# Side-chain replacements in a nanobody against ribosomal protein eL30

The target is the eukaryotic large ribosomal subunit protein eL30.

Target sequence: MAKKSKKNAGDNINAKLQLVMKSGKYQFGRKSCLKALRTGKGKLVVVSSNCPPIQRSVIEYYAMLSKCGVHDYHGDNNDLGTACGKLFRISCLIITDVGDSDIIKTNE

Starting nanobody binder, numbered sequentially along its chain: EVQLLESGGGEVQPGGSLRLSCAASGFTLSFSSMSWYRQAPGKQREWVSTILPSGSSTYAESVKGRFTISRDNAKNTLYLQMSSLRAEDTAVYYCAKLDIVYVGLPASDDDVGYWGQGTLVTVKP

The two are predicted to dock like this:
Amino acid sequence: MAKKSKKNAGDNINAKLQLVMKSGKYQFGRKSCLKALRTGKGKLVVVSSNCPPIQRSVIEYYAMLSKCGVHDYHGDNNDLGTACGKLFRISCLIITDVGDSDIIKTNE
Amino acid sequence: EVQLLESGGGEVQPGGSLRLSCAASGFTLSFSSMSWYRQAPGKQREWVSTILPSGSSTYAESVKGRFTISRDNAKNTLYLQMSSLRAEDTAVYYCAKLDIVYVGLPASDDDVGYWGQGTLVTVKP
Repeated sequence: MAKKSKKNAGDNINAKLQLVMKSGKYQFGRKSCLKALRTGKGKLVVVSSNCPPIQRSVIEYYAMLSKCGVHDYHGDNNDLGTACGKLFRISCLIITDVGDSDIIKTNE
Repeated sequence: EVQLLESGGGEVQPGGSLRLSCAASGFTLSFSSMSWYRQAPGKQREWVSTILPSGSSTYAESVKGRFTISRDNAKNTLYLQMSSLRAEDTAVYYCAKLDIVYVGLPASDDDVGYWGQGTLVTVKP
């Protein structure tokens, strides 16, 4: 089916994150994200819209070196925290194991 | 709702220049990874360029040195400045909002969340 529709793209990401929270491995916060990126364990880093610009640039740089995907979440750190089912704000999180989620698409 | 509207396509002589625009609405363009793609007649759509929220830009090897991606955050508009145009640059050019970006690597169609409708660029023989 054509999933490239301009409708529904944002709604799908929250469901994929919930499945990662249930079945995958992840860590929250700048320190944990950078550590996982430096050690090559990150599969996808998710960054809130209000993540400080300098922090975002550092994350982008390390994600490039480790070939980790970056998702720019359409929501602030409150929205991202809620999407992950948490009671705290999340400005960045790193997924090290997607579990059963299809949050990362494969071409093969 | 996310909308992407390309403009600026047309006919141009070889060696000429053209600037494409993509007006974005429904999101803040500077917080997103944005790309240009193109599809020549009878060929698969190919990635051209990406700009990151940080402003860092990457390009396909075939366009490096000739094309420049940029944006105007106040107008929420993405641009592609094309110069030294060649016949093989003839294509429909698409603006794209990426869901996932692999920094420094070519983007695939599967990484795209939203596509524009495209604008035709024709470089005369």

All structures and outcomes here are computed, and none is measured.

## Round 1: P53R+S54Q

In the binder's CDR2 loop, P53 rests against target R56, and S54 hydrogen-bonds to target E60. The prediction for P53R+S54Q is a large loss in affinity, so the starting design remains the current lead. The variant cannot be placed reliably. Arginine may repel R56, but neither replacement can be blamed separately.

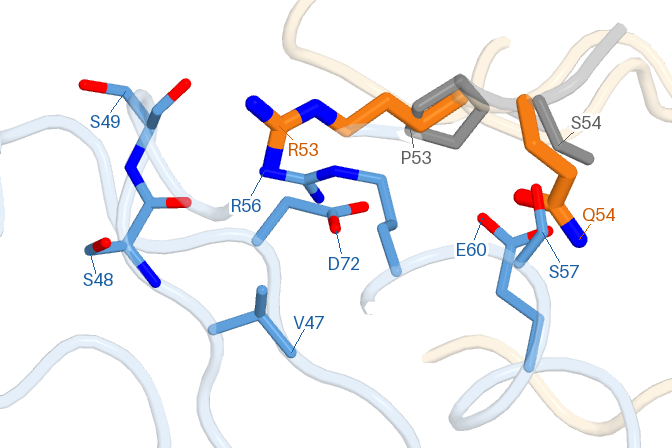
P53R+S54Q overlaid on the earlier pose near target R56 and E60, with old side chains gray, new ones orange and target residues blue. Throughout, dashed lines are the polar contacts of just the one model drawn; the description keeps to bonds found in a majority of the models.

## Round 2: S32F

Binder S32, in CDR1, only grazes target D72. The S32F change is predicted to decrease affinity sharply and is dropped. No dependable binding arrangement emerges, perhaps because the ring lacks room.

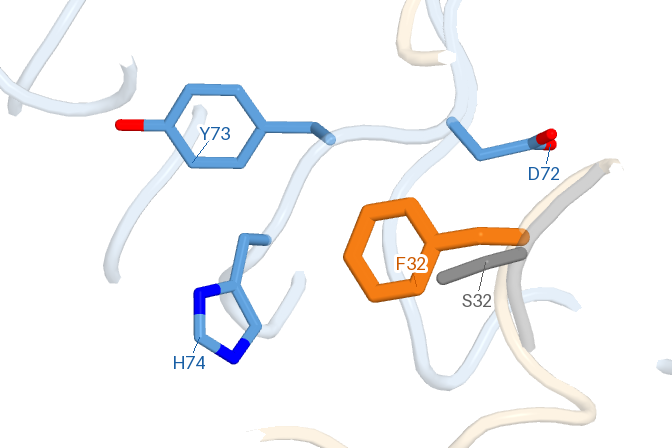
S32F overlaid on the earlier pose near target D72, Y73 and H74.

## Round 3: I100L

Binder I100, in CDR3, nestles against target strand residues L44 and G69. Modeling suggests that I100L greatly loosens binding relative to the current lead, so isoleucine stays. The new contacts are uncertain, but since these side chains match in size, their branching probably matters.

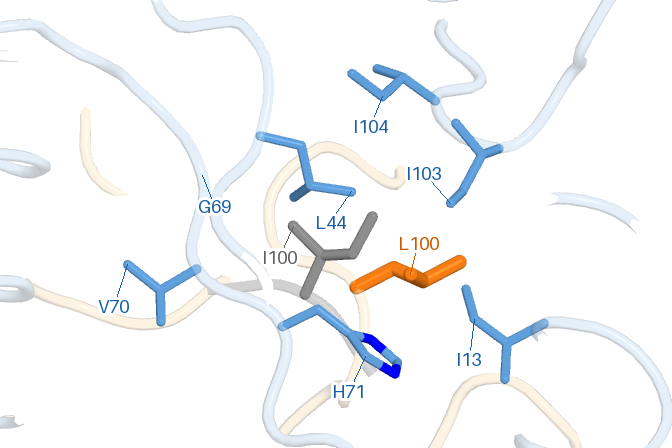
I100L with target L44, G69 and I104.

## Round 4: L52F

Binder L52, in CDR2, lies against E60 on a target helix. The expected result of L52F is a large loss in affinity, and leucine is kept. The variant finds no clear seat, suggesting that a rigid ring fits poorly beside the helix.

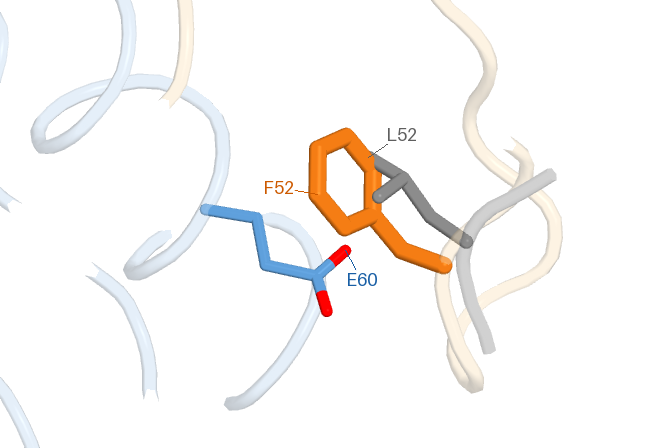
L52F with target E60.

## Round 5: G104D

Binder G104, in CDR3, brushes target M64. The G104D change decreases predicted affinity steeply and is discarded. The complex is poorly defined. Aspartate may restrict the loop or bring charge too near the nonpolar methionine.

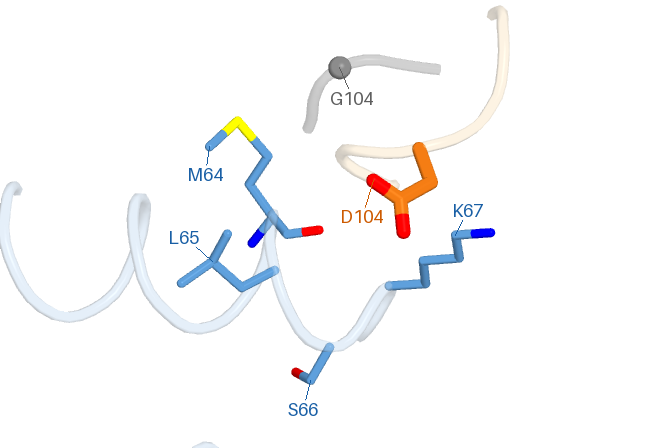
G104D overlaid on the earlier pose near target M64 and K67.

## Round 6: D99Y

Binder D99, in CDR3, shares a backbone hydrogen bond with target H71. Modeling indicates that D99Y loosens binding greatly, so aspartate remains. No trustworthy placement results. Backbone bonds depend on local geometry, which a bulky ring could disturb.

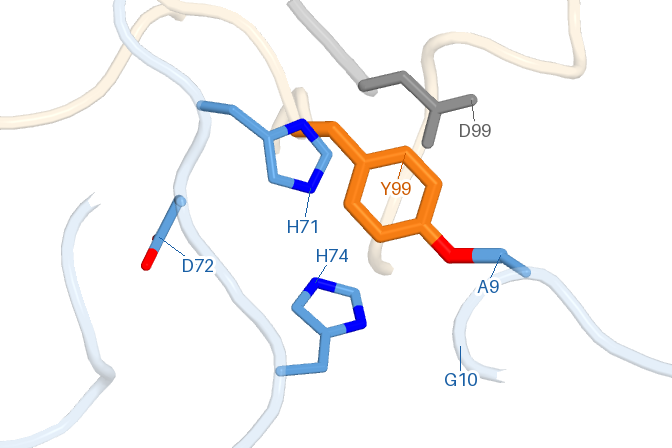
D99Y with target H71, D72 and H74.

## Round 7: S108R

Binder S108, in CDR3, has only glancing contact with target N107. The prediction for S108R is a gain in affinity, and this variant becomes the current lead. R108 hydrogen-bonds to the backbone of target K105. Arginine's length probably lets it reach a loop carbonyl that serine cannot.

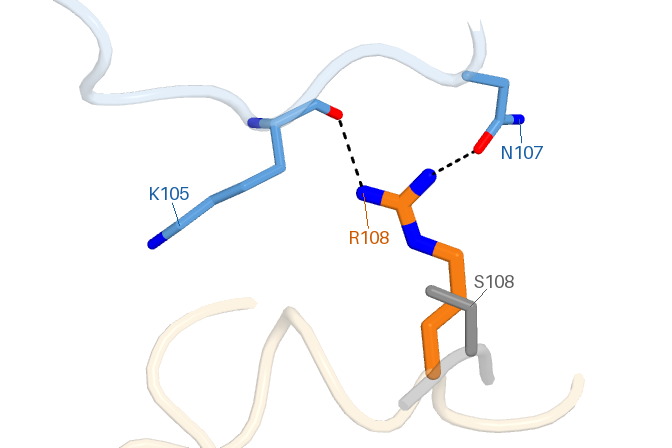
S108R with target K105 and N107.

## Round 8: F31Y

Binder F31, in CDR1, leans on target loop residue S49. The F31Y change leaves predicted affinity about the same and is not adopted. Y31 keeps that contact and adds a backbone hydrogen bond with target R56. Binder E1, L4 and D109 also gain contacts near the target's N-terminus. Why these additions bring no benefit is unclear.

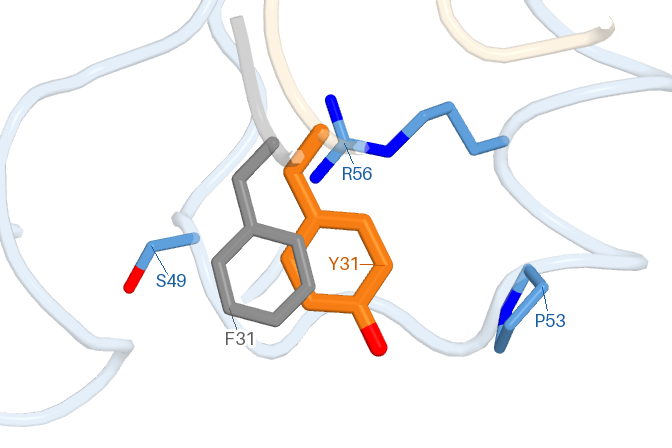
F31Y with target S49, P53 and R56.

## Round 9: S33T+R108S

Binder S33, in CDR1, hydrogen-bonds to target D72, and binder R108 to the backbone of target K105. Modeling suggests that S33T+R108S greatly loosens binding, so the current lead stands. The new contacts are unresolved. Reverting R108 should only surrender the earlier gain, so threonine's extra methyl probably adds a penalty near D72.

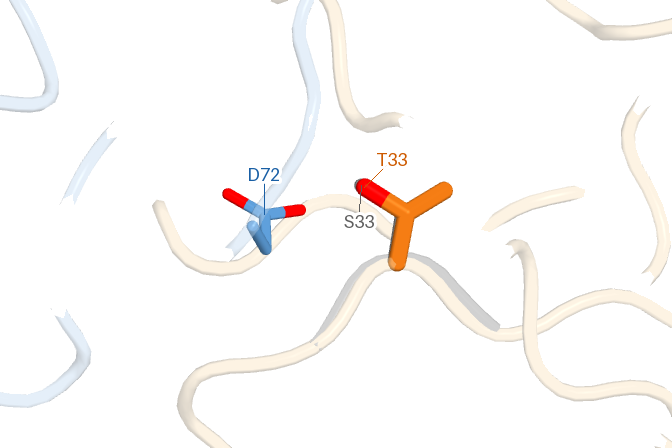
S33T overlaid on the earlier pose near target D72.

## Round 10: F31D+V112A

Binder F31 touches target S49, while V112, in CDR3, has no consistent partner. The expected result of F31D+V112A is a large loss in affinity, and both are dropped. No convincing complex forms in the model. Losing the ring, altering CDR3's internal support, or both could be responsible.

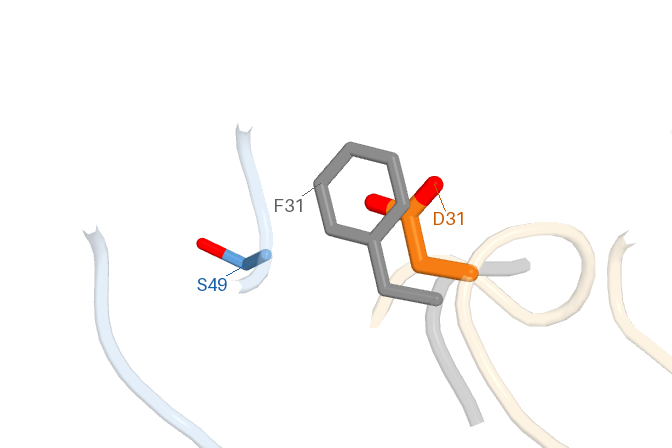
F31D with target S49.

## Round 11: P53E

In the current lead, P53 sits against target R56 and D72. The P53E change decreases predicted affinity sharply and is set aside. Its binding geometry is uncertain. Although glutamate could pair with R56, it may be too long here or be repelled by target E60 and D72.

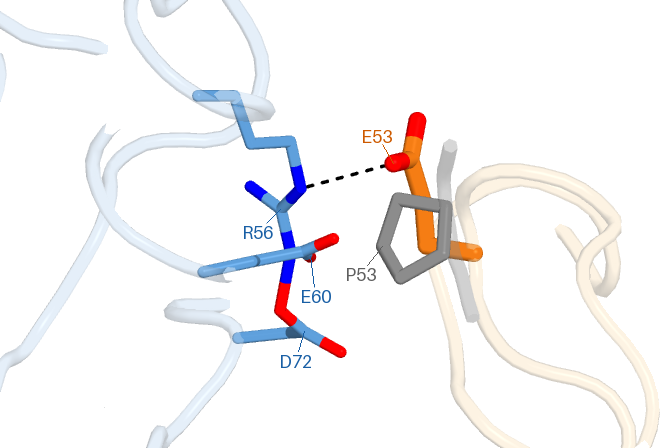
P53E with target R56, E60 and D72.

## Round 12: Y102R

Binder Y102, in CDR3, covers target C68 and G69. Modeling indicates that Y102R loosens binding greatly, so tyrosine stays. The variant has no reliable orientation. A flat ring plausibly suits these small residues better than a flexible, charged chain.

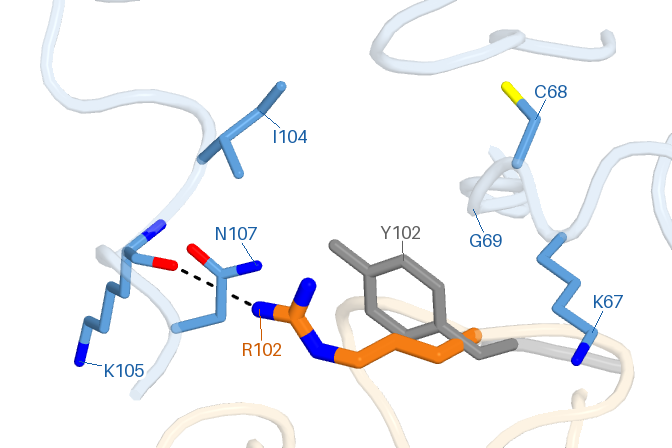
Y102R with target K67, C68 and G69.

## Round 13: V101L

Binder V101, in CDR3, presses against target V70, and their backbones are hydrogen-bonded. The prediction for V101L is a large loss in affinity, and valine is retained. Leucine's contacts cannot be assigned. Beta-branched valine favors an extended backbone, which may support pairing with the target strand.

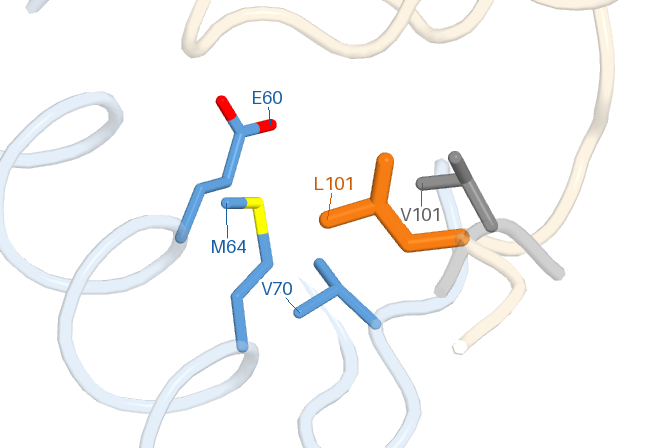
V101L with target E60, M64 and V70.

## Round 14: F27N+Y114L

Binder F27, in CDR1, contacts target H74, and binder Y114, in CDR3, contacts target K7. The F27N+Y114L change hardly alters predicted affinity and is not carried forward. Neither new residue holds a steady contact, but the binder shifts and its I100 meets target I104. That may compensate, or the rings may simply contribute little.

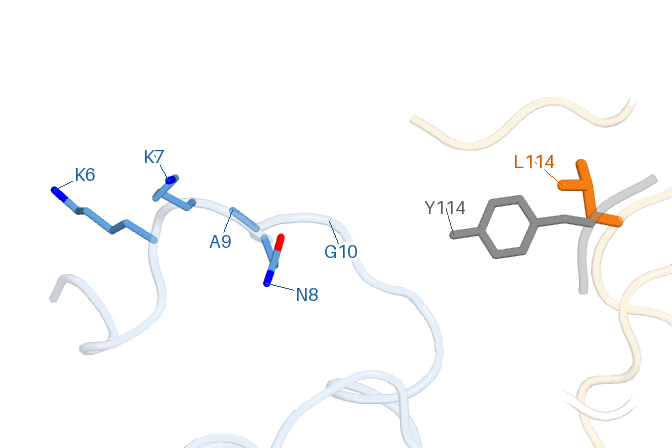
Y114L with target K6, K7 and N8.

## Round 15: V103P

Binder V103, in CDR3, touches M64 on the target helix. The modeled complex suggests that V103P greatly tightens binding, and the variant becomes the current lead. P103 fits against target A63, M64 and V70, bridging helix and strand. Its compact ring probably fills this nonpolar recess and may also stiffen the loop in its bound shape.

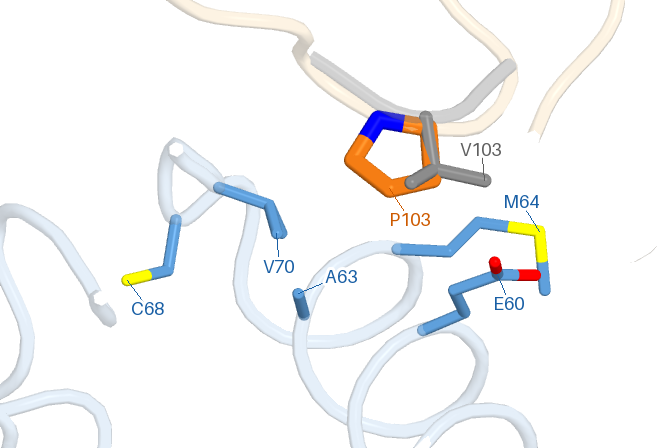
V103P with target A63, M64 and V70.

## Round 16: F31H+P53A

Binder F31 now only skims target S49 and D72, while binder P53 rests on target R56. The expected result of F31H+P53A is a gain in affinity, and both join the current lead. H31 settles against S49, and A53 lightly touches target R56, E60 and D72. The smaller residues may let the loops seat better together, although neither replacement is tested alone.

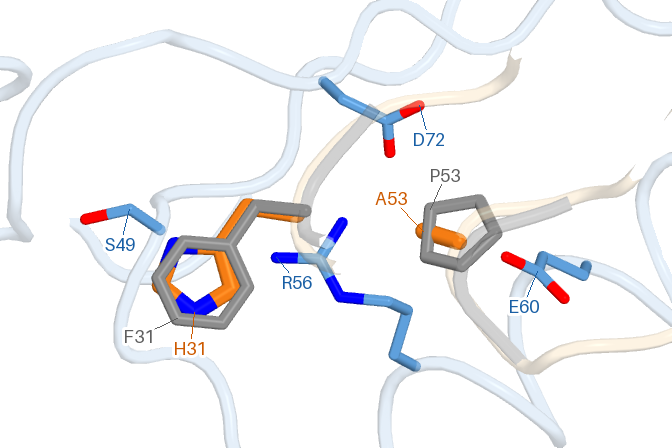
F31H+P53A with target S49, R56, E60 and D72.

## Round 17: S54M

Binder S54 engages target E60 through side-chain and backbone hydrogen bonds. The S54M change decreases predicted affinity, so serine stays. M54 lies against target S57 and E60, keeping the backbone bond but losing the side-chain one.

Binder H31 and A53 gain backbone bonds, and binder D99 settles against target H71. However, the binder's H31, S33 and I100 lose their respective contacts with target S49, D72 and L44. The longer side chain seems to unsettle the wider interface.

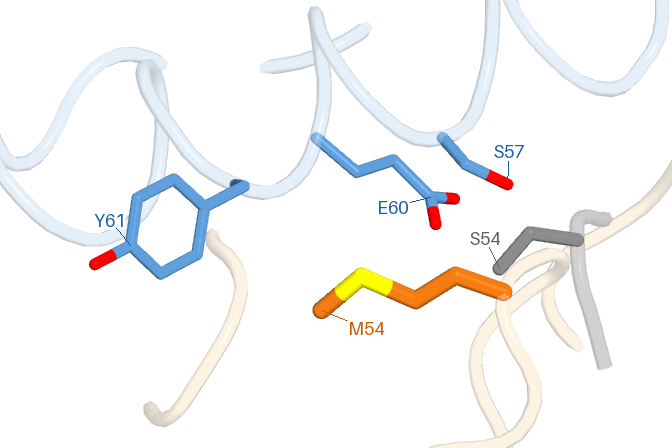
S54M with target S57, E60 and Y61.

## Round 18: S54L

Leucine next replaces the same binder serine, hydrogen-bonded to target E60. The modeled complex suggests that S54L greatly loosens binding, and the current lead is unchanged. L54 contacts target R56, S57 and E60 without hydrogen bonding. Binder L52 loses E60, although binder D109 gains a backbone bond with target N8. As with methionine, nonpolar contact appears a poor substitute for serine's hydroxyl.

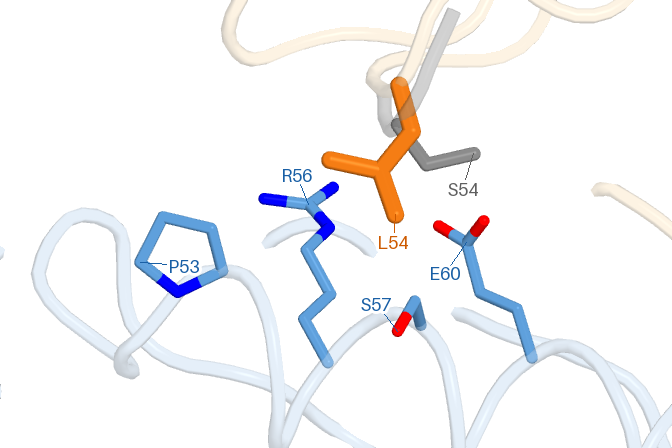
S54L with target R56, S57 and E60.

## The final design

The best design carries F31H+P53A+V103P+S108R. It is predicted to bind far better than the starting nanobody, with a confidently modeled interface.

Final sequence: EVQLLESGGGEVQPGGSLRLSCAASGFTLSHSSMSWYRQAPGKQREWVSTILASGSSTYAESVKGRFTISRDNAKNTLYLQMSSLRAEDTAVYYCAKLDIVYPGLPARDDDVGYWGQGTLVTVKP

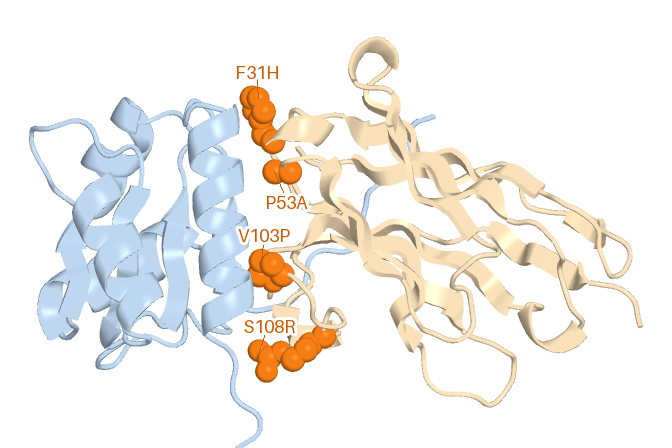
The final complex, with the target pale blue, the binder pale orange and side chains that differ from the start as orange spheres.

## What eL30 wants from a binder

The predictions favor a CDR3 that follows the target strand from G69 to H71. Binder D99 and V101 provide backbone bonds, while beta-branched I100 and V101 and aromatic Y102 supply a close fit. Proline at 103 gives the clearest predicted gain, and arginine at 108 reaches the target's K105 backbone.

In the binder's other loops, the predictions favor small hydrogen-bonding serines at 33 and 54, facing target D72 and E60, and leucine at 52. Histidine at 31 and alanine at 53 are favored as a pair, while the rings at 27 and 114 appear dispensable.

The predictions disfavor added bulk at binder positions 32, 52, 54 and 99, and the charged replacements tried at 53, 102 and 104. Even leucine at 100 or 101 is costly in the models, suggesting that this surface needs matching shape as well as matching chemistry.